Biochemist: The target is the HTH marR-type domain-containing protein from Paracoccaceae, and the binder is a 66-residue miniprotein. Nothing here was tested in the laboratory: the structures are computed, and every effect on binding is a model's prediction.

Target sequence: MNAIDYMDERPPPKMEERLLLIGSGNRKLRYSEIITYRVAQLHTRFNAQSTRILQTVSDISLSQWRILTVVNSSNDVTHTKISSISRIDKGQISRAVKSLIKDGYLETEDDLDDHRKSYLRLTPQASELLAKTLPLMQKRHDVLTDSLSDDQRTVLFEAFDTLDNLTELTEFT

Starting binder: MSSYFPSAEELARLLELQRRAREEGDPEADRELLELVRRIGGWDDASDEELREKTFEIIAAYWFNQ

Modelled complex:
């Protein structure tokens, strides 16, 4: 995994469906039938879509926007909370936050009783950006969700839960 | 292992309640938010402070993954 910025990866080129032989015997699978491949492709394509949506109204990167949304989610957000939510190490978060401060999106506010605690605050520029972008991203989420039937959503999330449990294993017999 | 995740309807309600509580200062929306989070997670004994941290984790994870 690229620890610096997973959202800056180029989307993969469109691939034609191809026949792939996997496993023992003469069973054949298409790339679209390989679970791990399909998940990776959707992940990449979703991020590319989010980036395109954001760029209709701003120059902000997806990684920058995501950090701003975390700061927007509570009034007591610190570098540690961003690192926890994002699963990005604190050093990389510190560099991204410094860049956002330099670009006028964030500022720091010291805790009144403990000057070692610094909270992050959105500037008016960031608040205006989020006012424009949050509805666009919410609409995209709603469309993705509403395009699946109730049955499709149920089966999909049950399958995700099954796969999540299997990731706990290291050996398969 | 199971991880908590609200249904699409629950998530939409959480986002709206948090918006009203934060942006409009609506105290009833704040109470409804905490009660909804308590129900969704089954955290019957959690303090309001614990429920607020759970709320942050859910909403921040939602937006960060868009």
């Amino acid at each position: 995994m690229n620890a610096i910025d997973y959202m800056d990866e180029r989307p993969p080129p469109k691939m034609e469906e191809r026949l792939l032989l996997i496993g023992s015997g003469n069973r054949k699978l298409r790339y679209s039938e390989i679970i791990t491949y399909r998940v990776a492709q959707l992940h990449t394509r979703f991020n590319a879509q989010s980036t395109r949506i954001l760029q209709t109204v701003s120059d902000i990167s997806l990684s920058q926007w995501r950090i701003l949304t975390v700061v927007n989610s509570s009034n007591d957000v610190t570098h540690t909370k961003i690192s926890s939510i994002s699963r990005i190490d604190k050093g990389q978060i510190s560099r991204a936050v410094k860049s956002l401060i330099k670009d006028g999106y964030l500022e720091t506010e010291d805790d009144l009783d403990d000057h070692r605690k610094s909270y992050l605050r959105l500037t008016p520029q960031a608040s205006e950006l989020l006012a424009k972008t949050l509805p666009l991203m919410q609409k995209r989420h709603d469309v993705l969700t509403d395009s699946l039937s109730d049955d499709q959503r149920t089966v999909l999330f049950e399958a995700f839960d099954t796969l999540d449990n299997l990731t706990e294993l290291t050996e398969f017999t | 292992m199971s991880s908590y995740f609200p249904s699409a309807e629950e998530l939409a309600r959480l986002l709206e309640l948090q918006r009203r509580a934060r942006e409009e200062g609506d105290p009833e929306a704040d109470r409804e938010l905490l009660e909804l989070v308590r129900r969704i997670g089954g955290w019957d004994d959690a303090s309001d402070e614990e429920l607020r941290e759970k709320t942050f984790e859910i909403i921040a994870a939602y937006w960060f993954n868009q």

The starting binder is our first reference. Give me a call on A8K/A61Q, with residue 8 in helix 1 and residue 61 in helix 3: keep, cut, or indifferent?

Structural biologist: Keep; predicted binding improves. In the reference, the binder's Ala8 has no steady contact and Ala61 only grazes the target's Ile85. Lys8 now forms a salt bridge with the target's Asp146, while the side chain of Gln61 hydrogen-bonds to the backbone of Ile85 and lies against that residue. The binder's Tyr62 loses a hydrogen bond to the target's Gln138, and its Gln66 gains contact with His141. A positive charge facing an acidic residue is a plausible source of the gain, but the two changes arrive together and can't be credited separately. Both enter the reference.

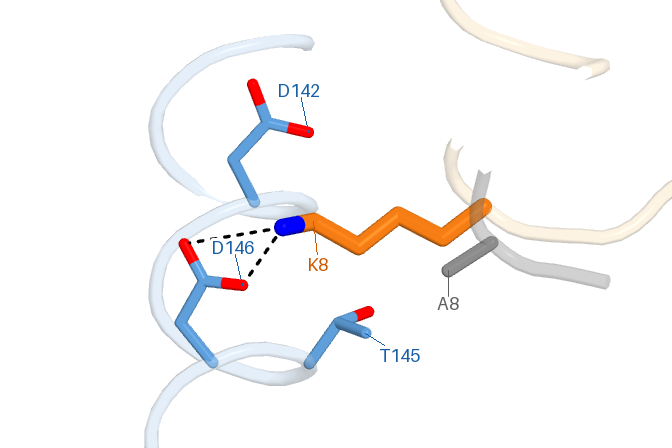
Close-up of A8K, old side chain gray and new one orange, with the target's Asp142, Thr145 and Asp146 in blue. In every panel, a dashed line is a polar contact in that particular model; a bond that most other predictions lack is treated as absent in the text.

Biochemist: What is the net effect on binding when the reference is altered to give Q18N/Y62F? Residue 18 is in helix 1, residue 62 in helix 3.

Structural biologist: No net effect is predicted. Asn18 has the same amide group as Gln18 on a shorter side chain, and it keeps the hydrogen bond to the backbone of the target's Ser73. Phe62 still lies against the target's His141, as Tyr62 did. The lost hydroxyl had no hydrogen bond to the target in this reference, which probably explains why its removal costs so little. The reference stays as it was.

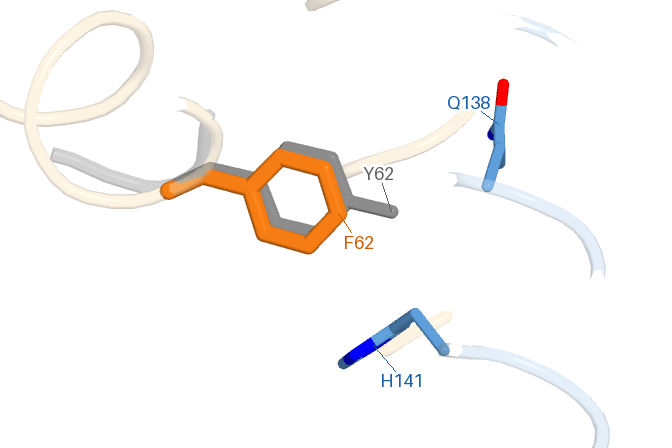
Close-up of Y62F, with the target's Gln138 and His141.

Biochemist: In which direction does F56H/Q66D push binding? Position 56 is in helix 3, and 66 is the last residue, in a loop.

Structural biologist: Sharply downward, by prediction. In the reference, the binder's Phe56 covers the target's Val70, Ser73, Ser74, Lys81 and Ile85. Gln66 uses its own backbone to hydrogen-bond with the target's Ser50, Arg66 and Arg140, and sits against Trp65 and His141. For the variant, the model can't settle on a placement, so there are no new contacts to trust. Histidine is more polar than phenylalanine, which probably suits Val70 and Ile85 poorly, but Q66D may share the blame. Neither change is kept.

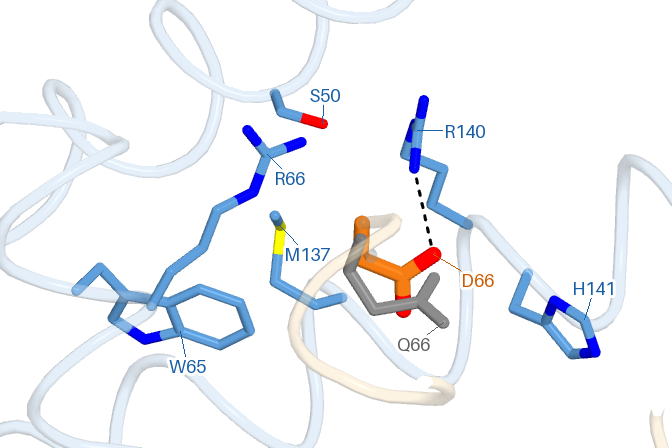
Close-up of Q66D, with the target's Ser50, Trp65, Arg66, Met137, Arg140 and His141.

Biochemist: Next, two neighbors in helix 3. Give me a call on Y62L/W63L: keep, cut, or indifferent?

Structural biologist: Cut; binding is predicted to be far worse. The binder's Tyr62 lies against the target's His141, while Trp63 spreads over Trp65, Thr69, Leu134, Met137 and Gln138. With leucine at both positions, the binder has no reliable predicted placement. Leucine is greasy but has no aromatic ring, and it is much smaller than tryptophan, so lost surface is a reasonable inference. The pair doesn't show which position matters more. The reference is unchanged.

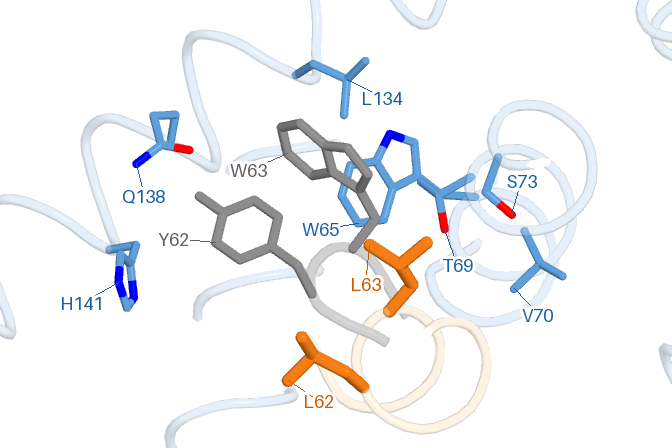
Close-up of Y62L and W63L, with the target's Trp65, Thr69, Val70, Ser73, Leu134, Gln138 and His141.

Biochemist: What is the net effect on binding of F56Y/Q66Y, which puts a tyrosine at each of those two positions?

Structural biologist: A large net loss, as predicted. Tyr56 keeps the aromatic ring of Phe56 but adds a polar hydroxyl, in a place where the reference touches the target's Val70 and Ile85. That addition may be poorly tolerated. Tyr66 also replaces Gln66 beside the target's Trp65 and His141, so the loss can't be pinned on either change. The modelled position of the variant is too uncertain to read contacts from, and the reference stands.

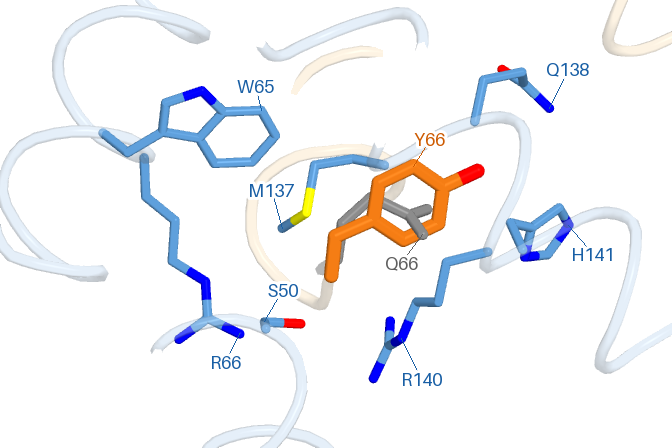
Close-up of Q66Y, with the target's Ser50, Trp65, Arg66, Met137, Gln138, Arg140 and His141.

Biochemist: In which direction does L15I/Q18N push binding? Both residues are in helix 1.

Structural biologist: Upward, according to the model. Ile15 makes the same faint contact with the target's Gln138 as Leu15 did, and Asn18 keeps the hydrogen bond to the backbone of Ser73. The visible difference is at the binder's Arg22, which gains a hydrogen bond to the target's Asn72 and rests against Asn72 and Ser74. Q18N came out flat alongside Y62F, so it isn't a proven gain by itself, and these contacts don't fully explain the improvement. L15I and Q18N both join A8K and A61Q in the reference.

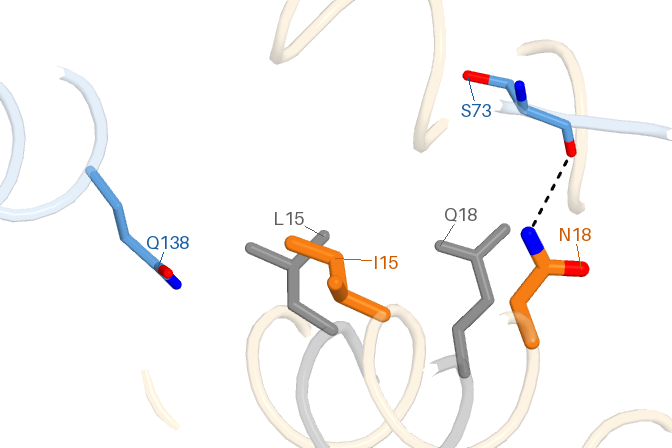
Close-up of L15I and Q18N, with the target's Ser73 and Gln138.

Biochemist: Give me a call on F56Q/W63E in helix 3: keep, cut, or indifferent?

Structural biologist: Cut; the predicted loss is large. Phe56 covers the target's Val70, Ser73, Ser74, Val77, Lys81 and Ile85, and Trp63 covers Thr69, Leu134 and Gln138. The variant swaps one aromatic side chain for a polar one and the other for a negatively charged one, and its placement can't be trusted. Polar and charged groups are likely poor substitutes beside Val70, Ile85 and Leu134. The two effects remain entangled, and the reference holds.

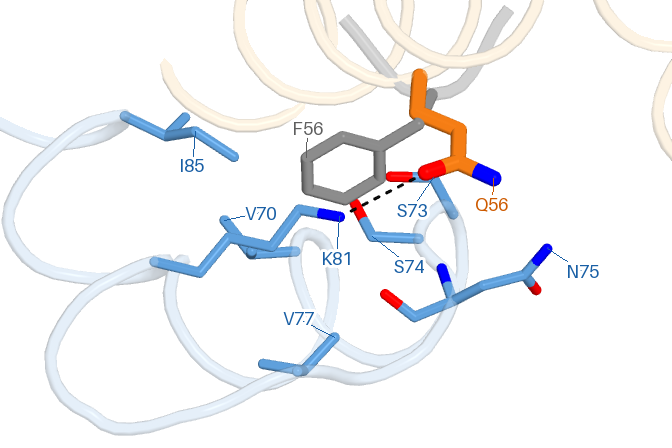
Close-up of F56Q, with the target's Val70, Ser73, Ser74, Asn75, Val77, Lys81 and Ile85.

Biochemist: What is the net effect on binding of R22K/D30E, with residue 22 in helix 1 and residue 30 in helix 2?

Structural biologist: No net effect is predicted. Arg22 hydrogen-bonds to both the side chain and the backbone of the target's Asn72. Lys22 loses those bonds and the contact with Asn75, but still lies against Asn72 and Ser74. Keeping the positive charge and some of the contact may be enough. Residue 30 has no steady contact with the target either way, and Glu30 keeps the negative charge of Asp30. The reference doesn't change.

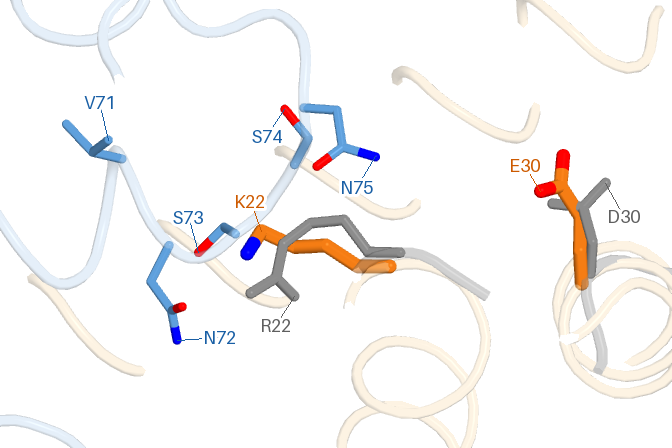
Close-up of R22K and D30E, with the target's Val71, Asn72, Ser73, Ser74 and Asn75.

Biochemist: In which direction does R22K/Y62F push binding?

Structural biologist: Nowhere; the prediction stays put. Lys22 again gives up the hydrogen bonds to the target's Asn72, yet it remains against Asn72, Ser74 and Asn75. Phe62 keeps its place on His141 and also touches Gln138. Nearby, the binder's Trp63 picks up Met137 while Gln66 drops His141. Phe62 retains the aromatic ring, which seems to be the useful part of Tyr62. The reference remains.

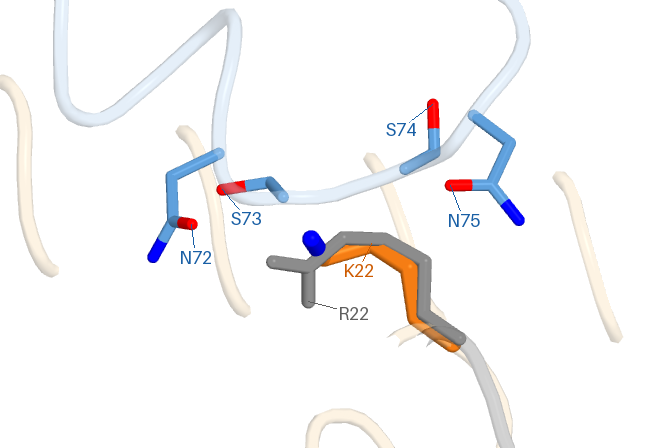
Close-up of R22K, with the target's Asn72, Ser73, Ser74 and Asn75.

Biochemist: Give me a call on F56G/I59V, both in helix 3: keep, cut, or indifferent?

Structural biologist: Cut; predicted binding is far worse. Gly56 has no side chain to replace the phenylalanine ring, and it only skims the target's Ser73 and Ser74. Val59 sits more firmly on Ser73 than Ile59 did, and the binder's Lys8 and Arg22 find some new contacts, though Arg22 loses others at Asn72 and Asn75. These gains don't rescue the prediction. The emptied space at 56 is the likeliest reason, although I59V is never tried alone. The reference is kept.

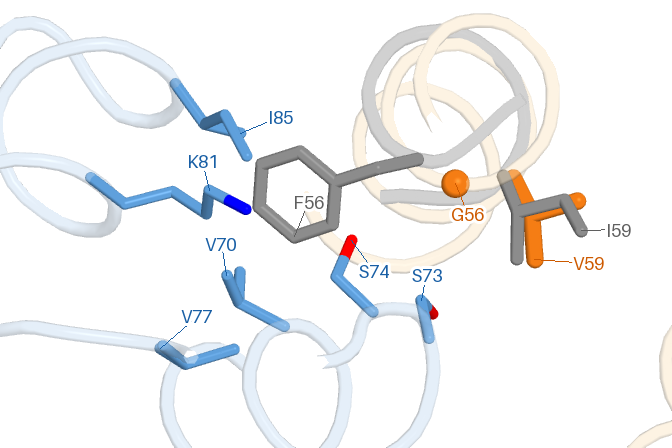
Close-up of F56G and I59V, with the target's Val70, Ser73, Ser74, Val77, Lys81 and Ile85.

Biochemist: What is the net effect on binding of A46L/Y62F, where residue 46 is in a loop?

Structural biologist: None, by prediction. Neither Ala46 nor Leu46 has a steady contact with the target, so the extra greasy bulk has nothing there to grip. Phe62 stays on the target's His141 and adds Gln138, and Trp63 adds Met137. Gln66 loses contact with Met137 and His141, so the contacts are reshuffled with no predicted benefit. The reference is still the same.

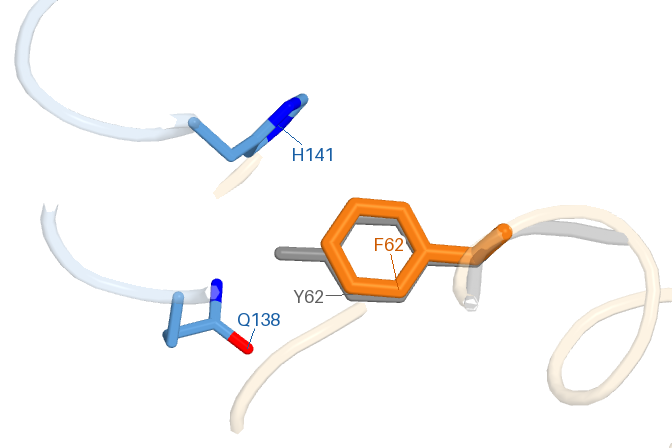
Close-up of Y62F as modelled alongside A46L, with the target's Gln138 and His141.

Biochemist: In which direction does Y4K/Y62F push binding? Residue 4 is in the loop near the start of the chain.

Structural biologist: Neither way; it is predicted to be flat. Tyr4 has no steady contact with the target, and Lys4 finds none, so its added charge has no visible partner. Phe62 once more covers His141 and Gln138, while Gln66 lets go of Met137 and His141. The reference carries on unaltered.

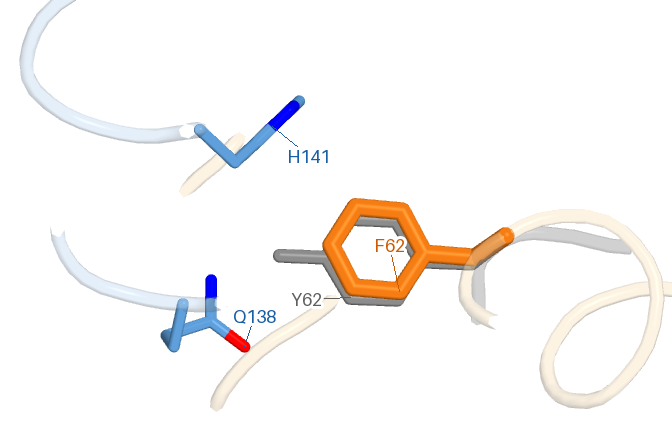
Close-up of Y62F as modelled alongside Y4K, with the target's Gln138 and His141.

Biochemist: Give me a call on F56W/Q66R: keep, cut, or indifferent?

Structural biologist: Cut; a large loss is predicted. Trp56 is both aromatic and greasy, but bigger than the Phe56 that touches the target's Val70, Val77 and Ile85. The site may lack room for it. Arg66 meanwhile replaces the binder's Gln66, which sits near the target's Trp65, Met137 and His141, so it could be contributing. The model finds no dependable placement for the variant. The reference stays.

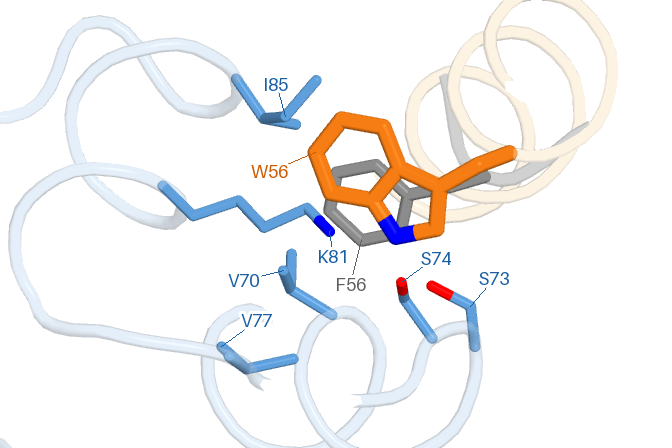
Close-up of F56W, with the target's Val70, Ser73, Ser74, Val77, Lys81 and Ile85.

Biochemist: What is the net effect on binding of A60Q/W63F, both in helix 3?

Structural biologist: A large net loss in the prediction. The binder's small Ala60 rests against the target's Val70 and Ile85, and glutamine is a much longer side chain to fit there, which may be the trouble. Phe63 keeps an aromatic ring but has less surface than the Trp63 that covers Thr69, Leu134 and Gln138. With no reliable placement, the two can't be separated. Neither is carried forward.

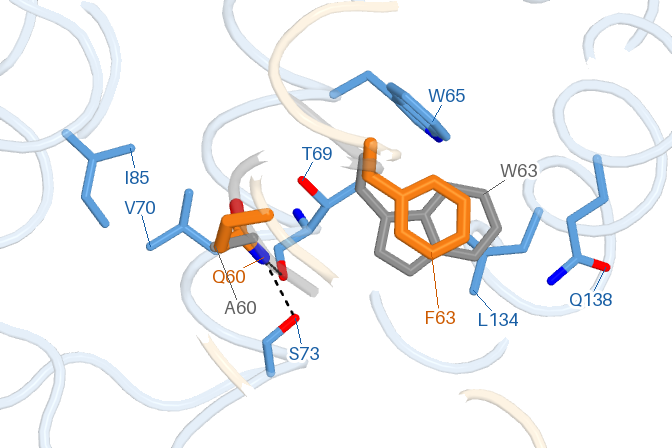
Close-up of A60Q and W63F, with the target's Trp65, Thr69, Val70, Ser73, Ile85, Leu134 and Gln138.

Biochemist: In which direction does N18T/I59A push binding?

Structural biologist: Strongly downward, as modelled. Thr18 lacks the amide of Asn18, and the hydrogen bond to the backbone of the target's Ser73 disappears. Ala59 makes the same slight contact with Ser73 as Ile59, and Arg22 no longer rests on Asn72. The lost hydrogen bond may contribute, but the visible contacts don't account for so large a drop. The reference is retained.

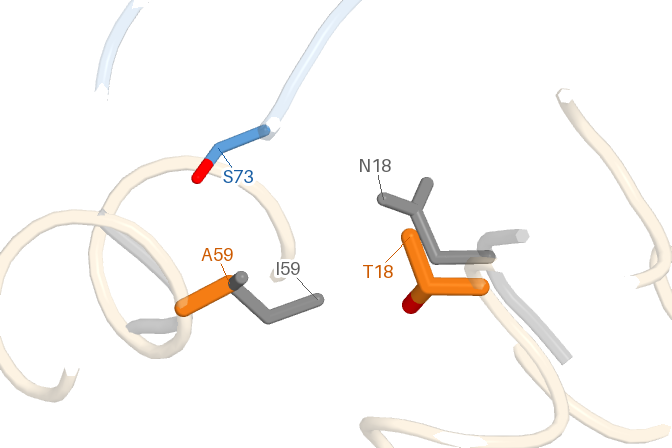
Close-up of N18T and I59A, with the target's Ser73.

Biochemist: Give me a call on F56N/F64Q in helix 3: keep, cut, or indifferent?

Structural biologist: Cut; binding is predicted to be far worse. Asn56 just brushes the target's Ser73, Ser74 and Asn75. Gln64 keeps the backbone hydrogen bond to the target's Arg66, and its side chain adds bonds to Thr69 and the backbone of Arg66, but the contacts of Phe64 with Val70 and Ile85 are gone. Asn18 also loses its bond to Ser73. It seems that new polar contacts don't repay the lost greasy ones, though the share of each change is unknown. The reference survives.

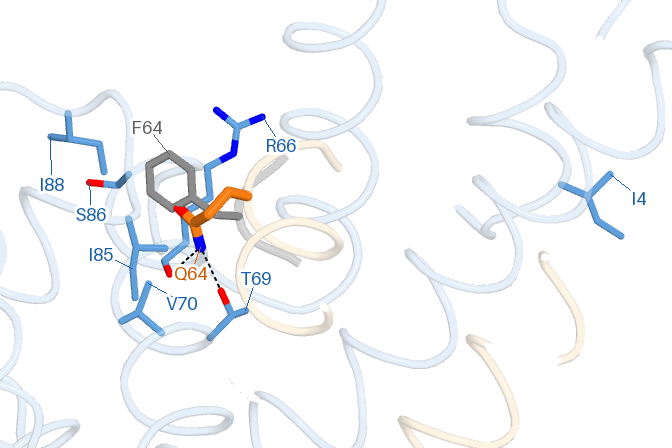
Close-up of F64Q, with the target's Ile4, Arg66, Thr69, Val70, Ile85, Ser86 and Ile88.

Biochemist: What is the net effect on binding of I59M/A60V?

Structural biologist: A large net loss, again a prediction. Met59 gains firmer contact with the target's Ser73, and Val60 still touches Val70 and Ile85. Next door, however, Gln61 loses both its hydrogen bond to the backbone of Ile85 and its contact with that residue, and Phe64 shifts from Ile85 to Ile88. The extra bulk at 60 may disturb these neighbors, but I59M could matter too. The reference stays as it is.

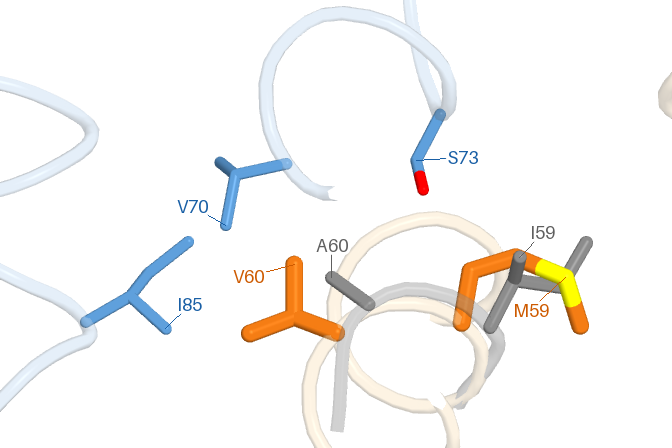
Close-up of I59M and A60V, with the target's Val70, Ser73 and Ile85.

Biochemist: Which design ends up best overall?

Structural biologist: The reference carrying A8K, L15I, Q18N and A61Q, which is predicted to bind better than the starting binder.

Final binder: MSSYFPSKEELARLIELNRRAREEGDPEADRELLELVRRIGGWDDASDEELREKTFEIIAQYWFNQ

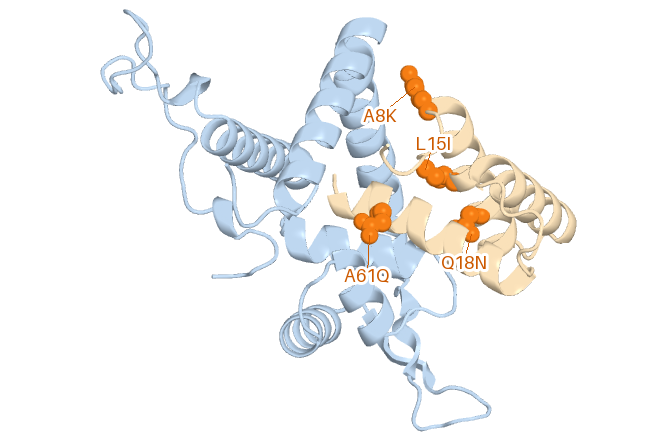
The whole final complex, target pale blue and binder pale orange, with the side chains that differ from the start as orange spheres.

Biochemist: So what does this target want from a binder?

Structural biologist: The predictions favor a greasy, aromatic core on helix 3. Phe56 lies over Val70, Val77 and Ile85, and all six replacements tried (His, Tyr, Gln, Gly, Trp and Asn) fall in variants that do far worse. Each came with another change, but the pattern favors keeping phenylalanine. Trp63 likewise looks best left as a broad aromatic; Leu, Glu and Phe all appear in losing variants. Phe64 is best kept greasy, on thinner evidence from one paired variant. Position 60 seems to want something small, since variants with Gln or Val there do badly.

Around that core, polar groups help when they have a partner. Lys8 faces Asp142 and Asp146, Asn18 reaches the backbone of Ser73, and Gln61 reaches the backbone of Ile85. Position 22 accepts Arg or Lys, and position 62 accepts Tyr or Phe. Gln66 and Ile59 are safer left alone, although no variant isolates either one.

What to avoid is polar, charged or badly sized side chains in the core, and any trade of greasy contact for a few hydrogen bonds. Changes at 4, 30 and 46, away from steady contact, are predicted to bring nothing.